The target is putative odorant-binding protein 56a from Aedini.

Target sequence: MTSIRLLGLIVFAGVLGQCASQISSDDAKKIDDYRKECVELSDVSVESAVKIHSGVEIEDPDWSTKRYVQCFFQKMQFMDENGVMLKDAVVEFFSRIQDESRAKAMVQNCDIQKENPLDTAYAVLVCYQRNKN

Starting minibinder sequence: SAEEEAERAAREVIEELEELLEAFKEGRKSSKEARRELKEIFLDWLKTKAPKMSPKIREIVLLAFLDMWFIVEFKFAANN

Modelled complex:
């Protein structure tokens, strides 16, 4: 018999493949792969990655945290190679999972540009997290 | 043992996440409600349980939280 601890810890990982999605299952797998790739490439801690996606504020984000966000935004094609937010692409993506006017408002409210791509990506993500409701 | 207690605590929070996921998949909770509850569960776990877990167990639980955030963020619903 698999121990209760092992069974409980691993069953959850397979749920994504069984859920209906407002995005295709192929796209969901791509986005999940982007997340995993960006954790590895940025060297961000899993705890910081969870905080980023949960909207829990990170008091003093390190460069690995900002690299994670830039990596994820660029893989999602929300940000170009020069660190410029591709606002129409962000609106198009989020219009599939929420109302288009709310997606436009979020992107417009978070039209932030910093001196470098790392700071831009992080500031935009924090703003997006604050505008989700 | 301390490891057994940590593994039990990990199972308990994962079971809590599974119940939240079920409610979300069945439409009993909106994405907004699920995100709010998920944040509450995460913050409570981070404060009360995570410090007592080994780094290996903490990472397993953190990955479950990360998967759950992916699910509720993109508004996955039951396939029916």
């Amino acid at each position: 018999m698999t121990s209760i601890r092992l069974l409980g810890l691993i069953v959850f990982a397979g749920v994504l493949g069984q859920c209906a999605s407002q995005i295709s299952s192929d796209d969901a797998k791509k986005i999940d792969d982007y997340r995993k790739e960006c954790v590895e490439l940025s060297d961000v801690s899993v705890e910081s990655a969870v905080k980023i996606h949960s909207g829990v504020e990170i008091e003093d984000p390190d460069w690995s945290t900002k690299r994670y966000v830039q990596c994820f935004f660029q893989k999602m094609q929300f940000m170009d190679e020069n660190g410029v937010m591709l606002k129409d692409a962000v609106v198009e993506f989020f219009s599939r999972i929420q109302d288009e006017s709310r997606a436009k408002a979020m992107v417009q409210n978070c039209d932030i540009q910093k001196e470098n791509p790392l700071d831009t990506a992080y500031a935009v993500l924090v703003c997006y997290q604050r505008n989700k409701n | 043992s301390a490891e057994e207690e940590a593994e039990r605590a990990a199972r308990e929070v994962i079971e809590e996440l599974e119940e939240l996921l079920e409610a979300f998949k069945e439409g009993r909770k909106s994405s907004k409600e699920a995100r709010r509850e998920l944040k509450e569960i995460f913050l409570d776990w981070l404060k009360t349980k995570a410090p007592k877990m080994s780094p290996k167990i903490r990472e397993i639980v953190l990955l479950a939280f990360l998967d759950m955030w992916f699910i509720v963020e993109f508004k996955f619903a039951a396939n029916n």

All structures here are computed, and every effect on binding is a prediction that has not been checked by experiment.

## Mutant 1

The binder receives leucine in place of Glu7 and Glu73, valine in place of Leu21, and proline in place of Leu66. Leu66, in helix 3, rests against target Arg35, Ala49, Val50 and His53, while Leu21 meets target Val15 and Glu73 pairs with target Lys132.

Predicted affinity falls sharply, and no reliable complex emerges. Proline probably disrupts the helix, though the other edits may contribute. The starting design remains the current lead.

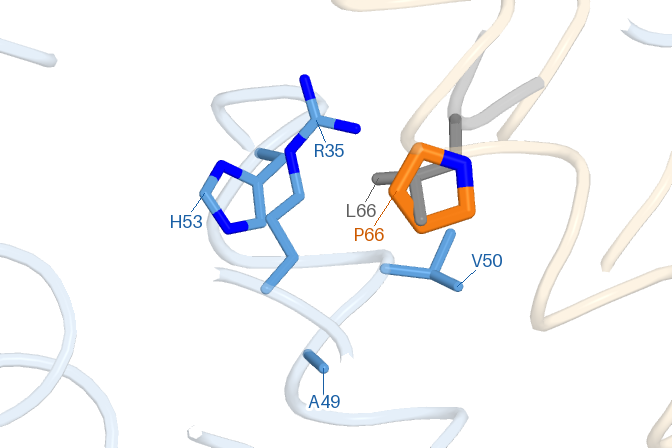
Proline (orange) in place of Leu66 (gray), with target Arg35, Ala49, Val50 and His53 (blue). Dashes in these pictures mark polar contacts in a single prediction; some don't hold up in repeat predictions, and the text doesn't count them.

## Mutant 2

The edit is isoleucine in place of Ala77, a loop residue grazing target Ser21. It is predicted to be tolerated, without clear benefit, and is not kept. Ile77 reaches target Ile97, but weakened packing against target Val15, Val50 and His53 may cancel that gain.

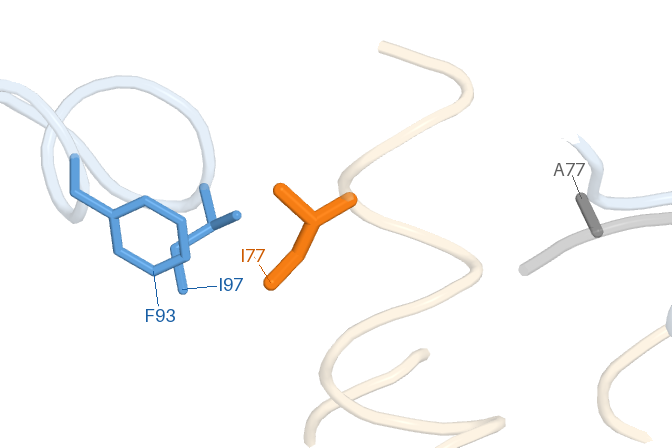
Isoleucine in place of Ala77, with target Phe93 and Ile97.

## Mutant 3

This mutant has arginine in place of Lys32, tryptophan in place of Ile60, and glutamate in place of Leu63. Lys32 brushes target Asn133, Ile60 has no steady partner, and Leu63 meets target Val46.

The combination is expected to enhance affinity and becomes the current lead. Trp60 skims the target's N-terminus, Glu63 retains the Val46 contact, and Arg32 approaches the similarly charged target Arg102. The benefit may be indirect: the binder shifts, bringing its Phe70 against target Arg35, His53 and Phe72.

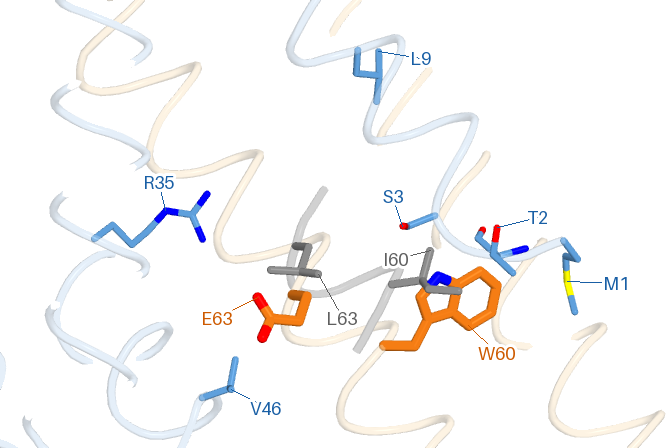
Tryptophan in place of Ile60 and glutamate in place of Leu63, with target Met1, Thr2 and Val46.

## Mutant 4

Aspartate goes in place of Phe42, Glu63 and Asn79. Phe42, in helix 2, covers target Val50 and Lys51, and Glu63 touches target Val46.

Predicted affinity drops steeply, leaving no credible binding arrangement. A short, charged side chain at 42 is a plausible cause, since burying it beside valine means shedding water at considerable cost.

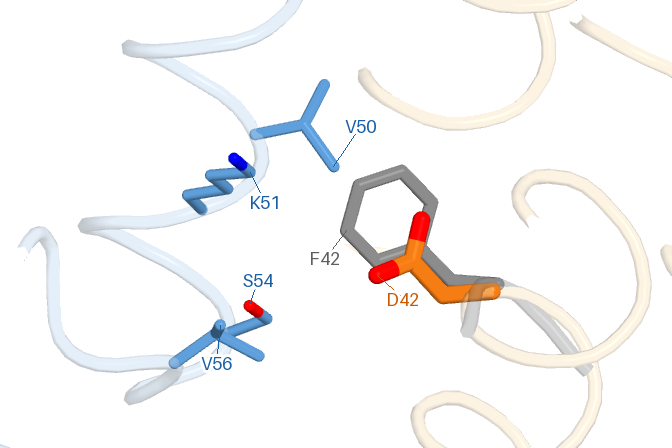
Aspartate in place of Phe42, overlaid on the earlier complex near target Val50 and Lys51.

## Mutant 5

The edits are tyrosine in place of Phe42 and Phe76, and glutamate in place of Trp60. Phe42 lies against target Val50 and Lys51, Trp60 grazes target Met1 and Thr2, and Phe76 lacks a steady partner.

Together they are predicted to be very damaging. The binder moves, and Tyr42 meets target Val50 and Val56. Its hydroxyl may suit this nonpolar patch poorly, but its effect is not isolated.

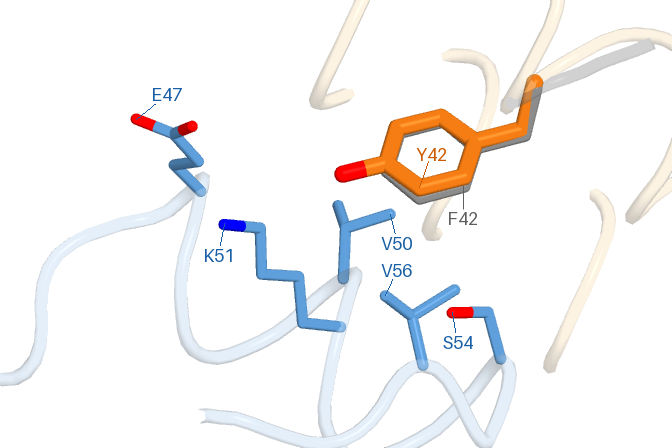
Tyrosine in place of Phe42, with target Val50, Lys51 and Val56.

## Mutant 6

Here glycine stands in place of Ala78, a loop residue without lasting target contact. Predicted affinity rises, and Gly78 joins the current lead. The binder shifts, but glycine gains no partner, so contacts do not explain the improvement.

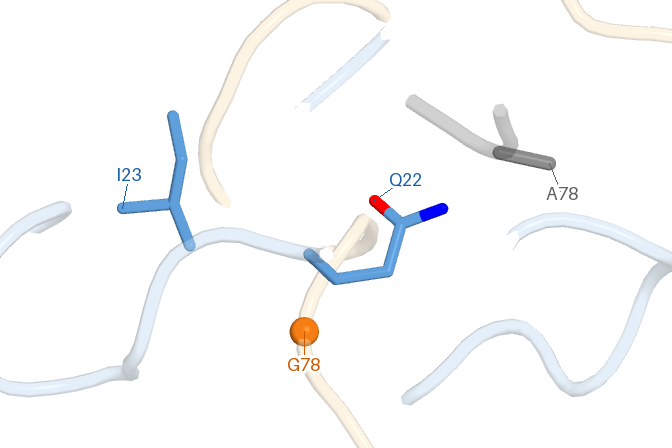
Glycine in place of Ala78, with target Gln22 and Ile23.

## Mutant 7

The binder takes methionine in place of Leu21, glutamine in place of Arg35, and tyrosine in place of Ala77. Leu21 touches target Leu9, binder Arg35 hydrogen-bonds to the backbone of target Lys132, and Ala77 brushes target Gln22.

These edits are expected to reduce affinity. Gln35 only grazes Lys132, and the other two lose contact. Those losses may outweigh a new hydrogen bond from binder Trp69 to the backbone of target His53.

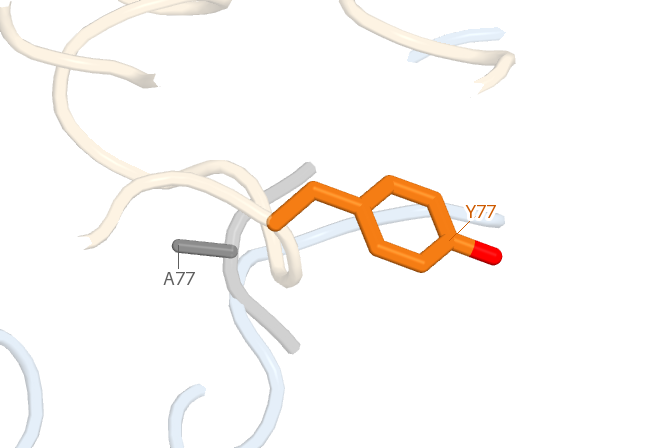
Tyrosine in place of Ala77, with no target residue near enough to show.

## Mutant 8

This mutant combines serine in place of Glu7, glutamate in place of Phe42, and valine in place of Phe65 and Phe70. Phe42 and Phe65 share target Val50, while Phe70 sits among target Ile31, Arg35, His53 and Phe72.

A large fall in predicted affinity follows, with no dependable complex. Removing three rings probably strips away much of the nonpolar interface.

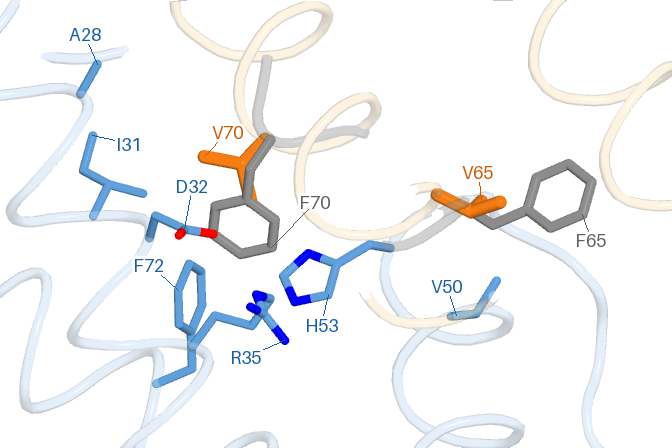
Valine in place of Phe65 and Phe70, with target Ile31, Val50, His53 and Phe72.

## Mutant 9

The single edit is glutamate in place of Lys75, which lightly touches target Phe12 from the end of helix 3. Predicted affinity falls sharply. Glu75 meets target Val15, and the binder shifts: Phe70 leaves target His53 and Phe72, and binder Arg35 loses its hydrogen bond. The charge reversal seems to act by displacing contacts elsewhere.

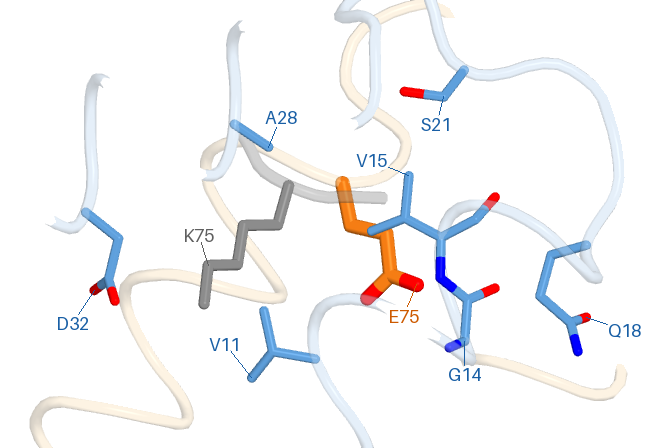
Glutamate in place of Lys75, with target Val15, Ala28 and Asp32.

## Mutant 10

The edits are proline in place of Leu43, isoleucine in place of Phe65, and alanine in place of Asp67. The first two positions contact target Val56 and Val50 respectively, and Asp67 forms a salt bridge with target Arg35.

The set is predicted to be severely damaging, and the binder cannot be placed reliably. A distorted helix 2 and a missing salt bridge are both plausible causes.

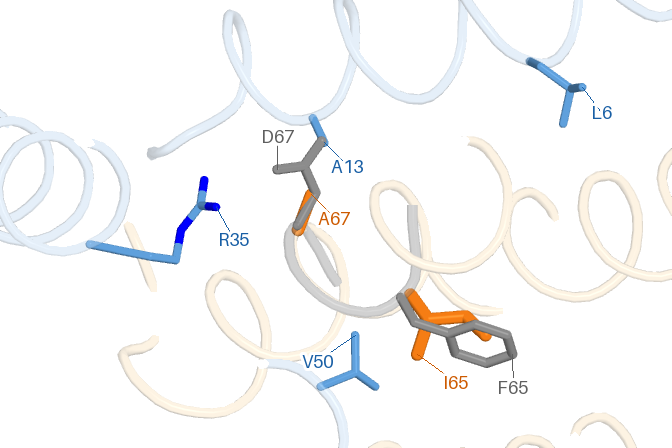
Alanine in place of Asp67 and isoleucine in place of Phe65, with target Arg35 and Val50.

## Mutant 11

Isoleucine goes in place of Leu43, which leans on target Val56. This is expected to reduce affinity. The contact survives, and the shifted binder adds one between its Asp67 and target Phe12, so contacts offer little explanation. Isoleucine branches near the backbone and may fit the helix less comfortably.

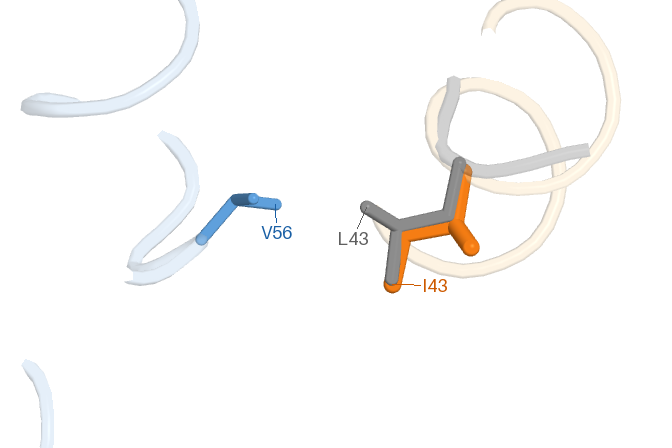
Isoleucine in place of Leu43, with target Val56.

## Mutant 12

The binder carries valine in place of Leu46, glutamine in place of Phe70, and leucine in place of Phe76. Leu46 and Phe76 make only glancing contacts, whereas Phe70 nestles against target Ile31, Arg35, His53 and Phe72.

Predicted affinity falls far below that of the current lead, without a trustworthy complex. The likeliest reason is that polar glutamine cannot reproduce the ring's packing.

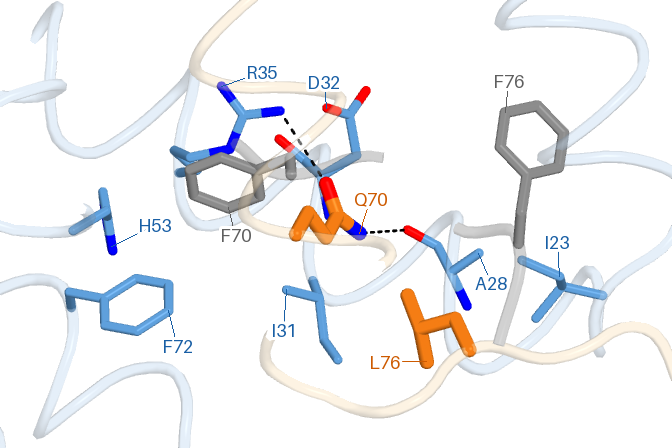
Glutamine in place of Phe70 and leucine in place of Phe76, with target Ile31, Arg35, His53 and Phe72.

## Mutant 13

This mutant has leucine in place of Phe24, phenylalanine in place of Trp69, and glutamate in place of Trp60 and Lys75. Phe24 has no steady partner, Trp69 covers target His53 and Ser54, Trp60 meets target Ile4, and Lys75 grazes target Phe12.

The combination is predicted to be advantageous, and all four edits enter the current lead. Phe69 settles against target Val50 and Ser54. Binder Arg35 exchanges its hydrogen bond to target Lys132 for bonds to target Gln129 and the His53 backbone, perhaps because the smaller ring makes room. Glu75 fares badly alone, so its effect apparently depends on the accompanying edits.

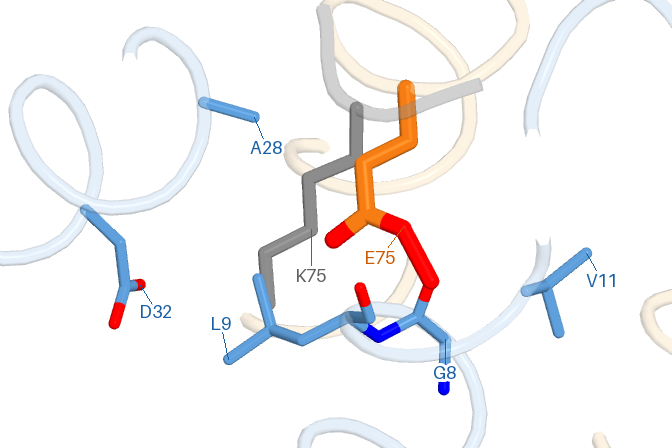
Glutamate in place of Lys75, with target Val11, Ala28 and Asp32.

## Mutant 14

The edits are aspartate in place of Ala23, leucine in place of Glu63 and Phe65, and tyrosine in place of Phe76. Only Glu63 and Phe65 have steady partners, target Val46 and Val50 respectively.

Predicted affinity is essentially unchanged, and the current lead stays. Leu63 keeps its contact, Leu65 loosens, and Tyr76 brushes target Gln18 and Ala20. These small differences may offset one another.

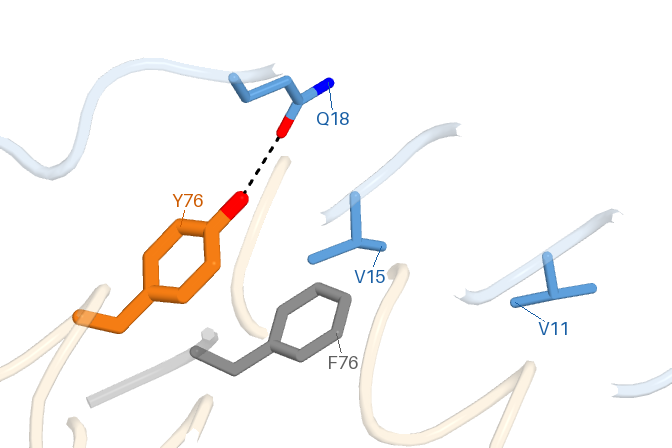
Tyrosine in place of Phe76, with target Val11, Val15 and Gln18.

## Mutant 15

The binder receives asparagine in place of Phe42, tyrosine in place of Leu66, tryptophan in place of Glu73, and isoleucine in place of Gly78. Phe42 and Leu66 both contact target Val50, Glu73 pairs with target Lys132, and Gly78 skims target Ser21.

This is expected to reduce affinity greatly, and no convincing complex forms. Lost packing at 42, crowding at 66 and the removed salt bridge could each contribute.

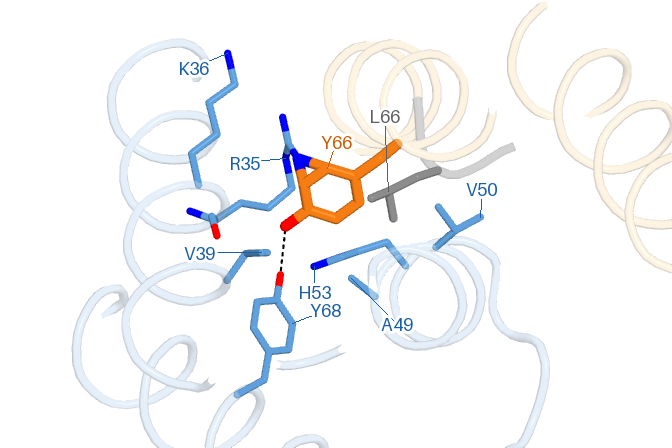
Tyrosine in place of Leu66, with target Arg35, Ala49, Val50 and His53.

## Mutant 16

This mutant puts glutamine in place of Glu59, proline in place of Asp67, and leucine in place of Phe69. Glu59 touches target Val46, Asp67 pairs with target Arg35, and Phe69 meets target Val50 and Ser54.

Predicted affinity falls heavily, with no reliable placement. Proline is the main suspect, since it removes the charge and probably bends helix 3.

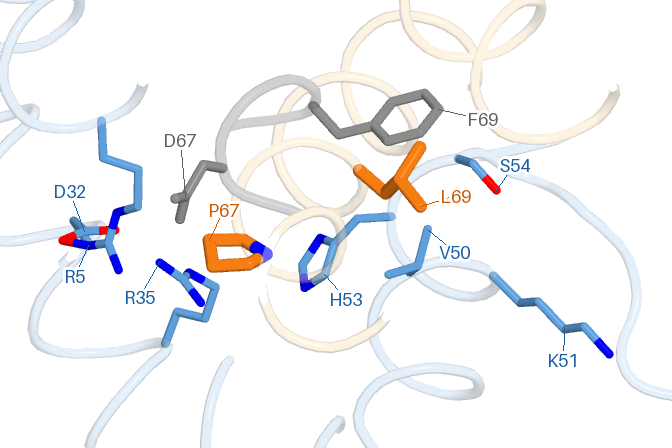
Proline in place of Asp67 and leucine in place of Phe69, overlaid on the earlier complex near target Arg35, Val50 and Ser54.

## What the predictions favor

Mutant 13 is the best design, with predicted affinity far above the start. It carries Leu24, Arg32, Glu60, Glu63, Phe69, Glu75 and Gly78.

Final sequence: SAEEEAERAAREVIEELEELLEALKEGRKSSREARRELKEIFLDWLKTKAPKMSPKIREEVLEAFLDMFFIVEFEFAGNN

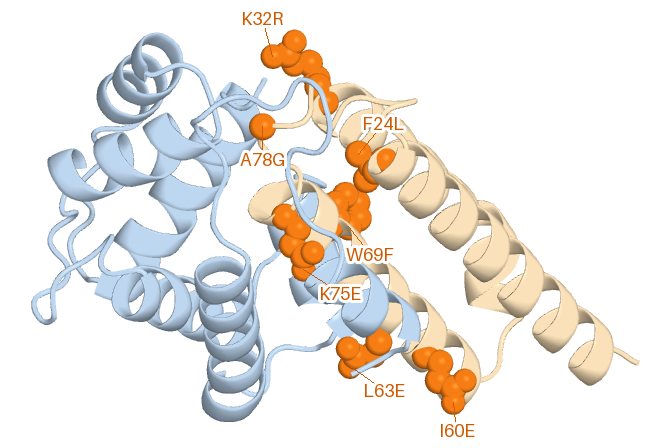
The final complex, with the target pale blue, the binder pale orange, and side chains that differ from the start as orange spheres.

The predictions favor a nonpolar face on binder helices 2 and 3. Phe42, Leu62, Phe65, Leu66 and Phe69 surround target Val50, and Leu43 covers target Val56. Phe70 fits among target Ile31, Arg35, His53 and Phe72, while Phe74 extends the packing to target Ile23 and Phe93.

Around this face, the favored design has acidic side chains at 67 and 73 for target Arg35 and Lys132, and arginine at binder position 35 to donate hydrogen bonds. Glycine is preferred to alanine at 78, and position 63 appears to accept leucine or glutamate.

The models argue against proline in these helices and polar replacements for Phe42 or Phe70, although that evidence comes from combined edits. They also disfavor isoleucine at 43, and glutamate at 75 when introduced alone.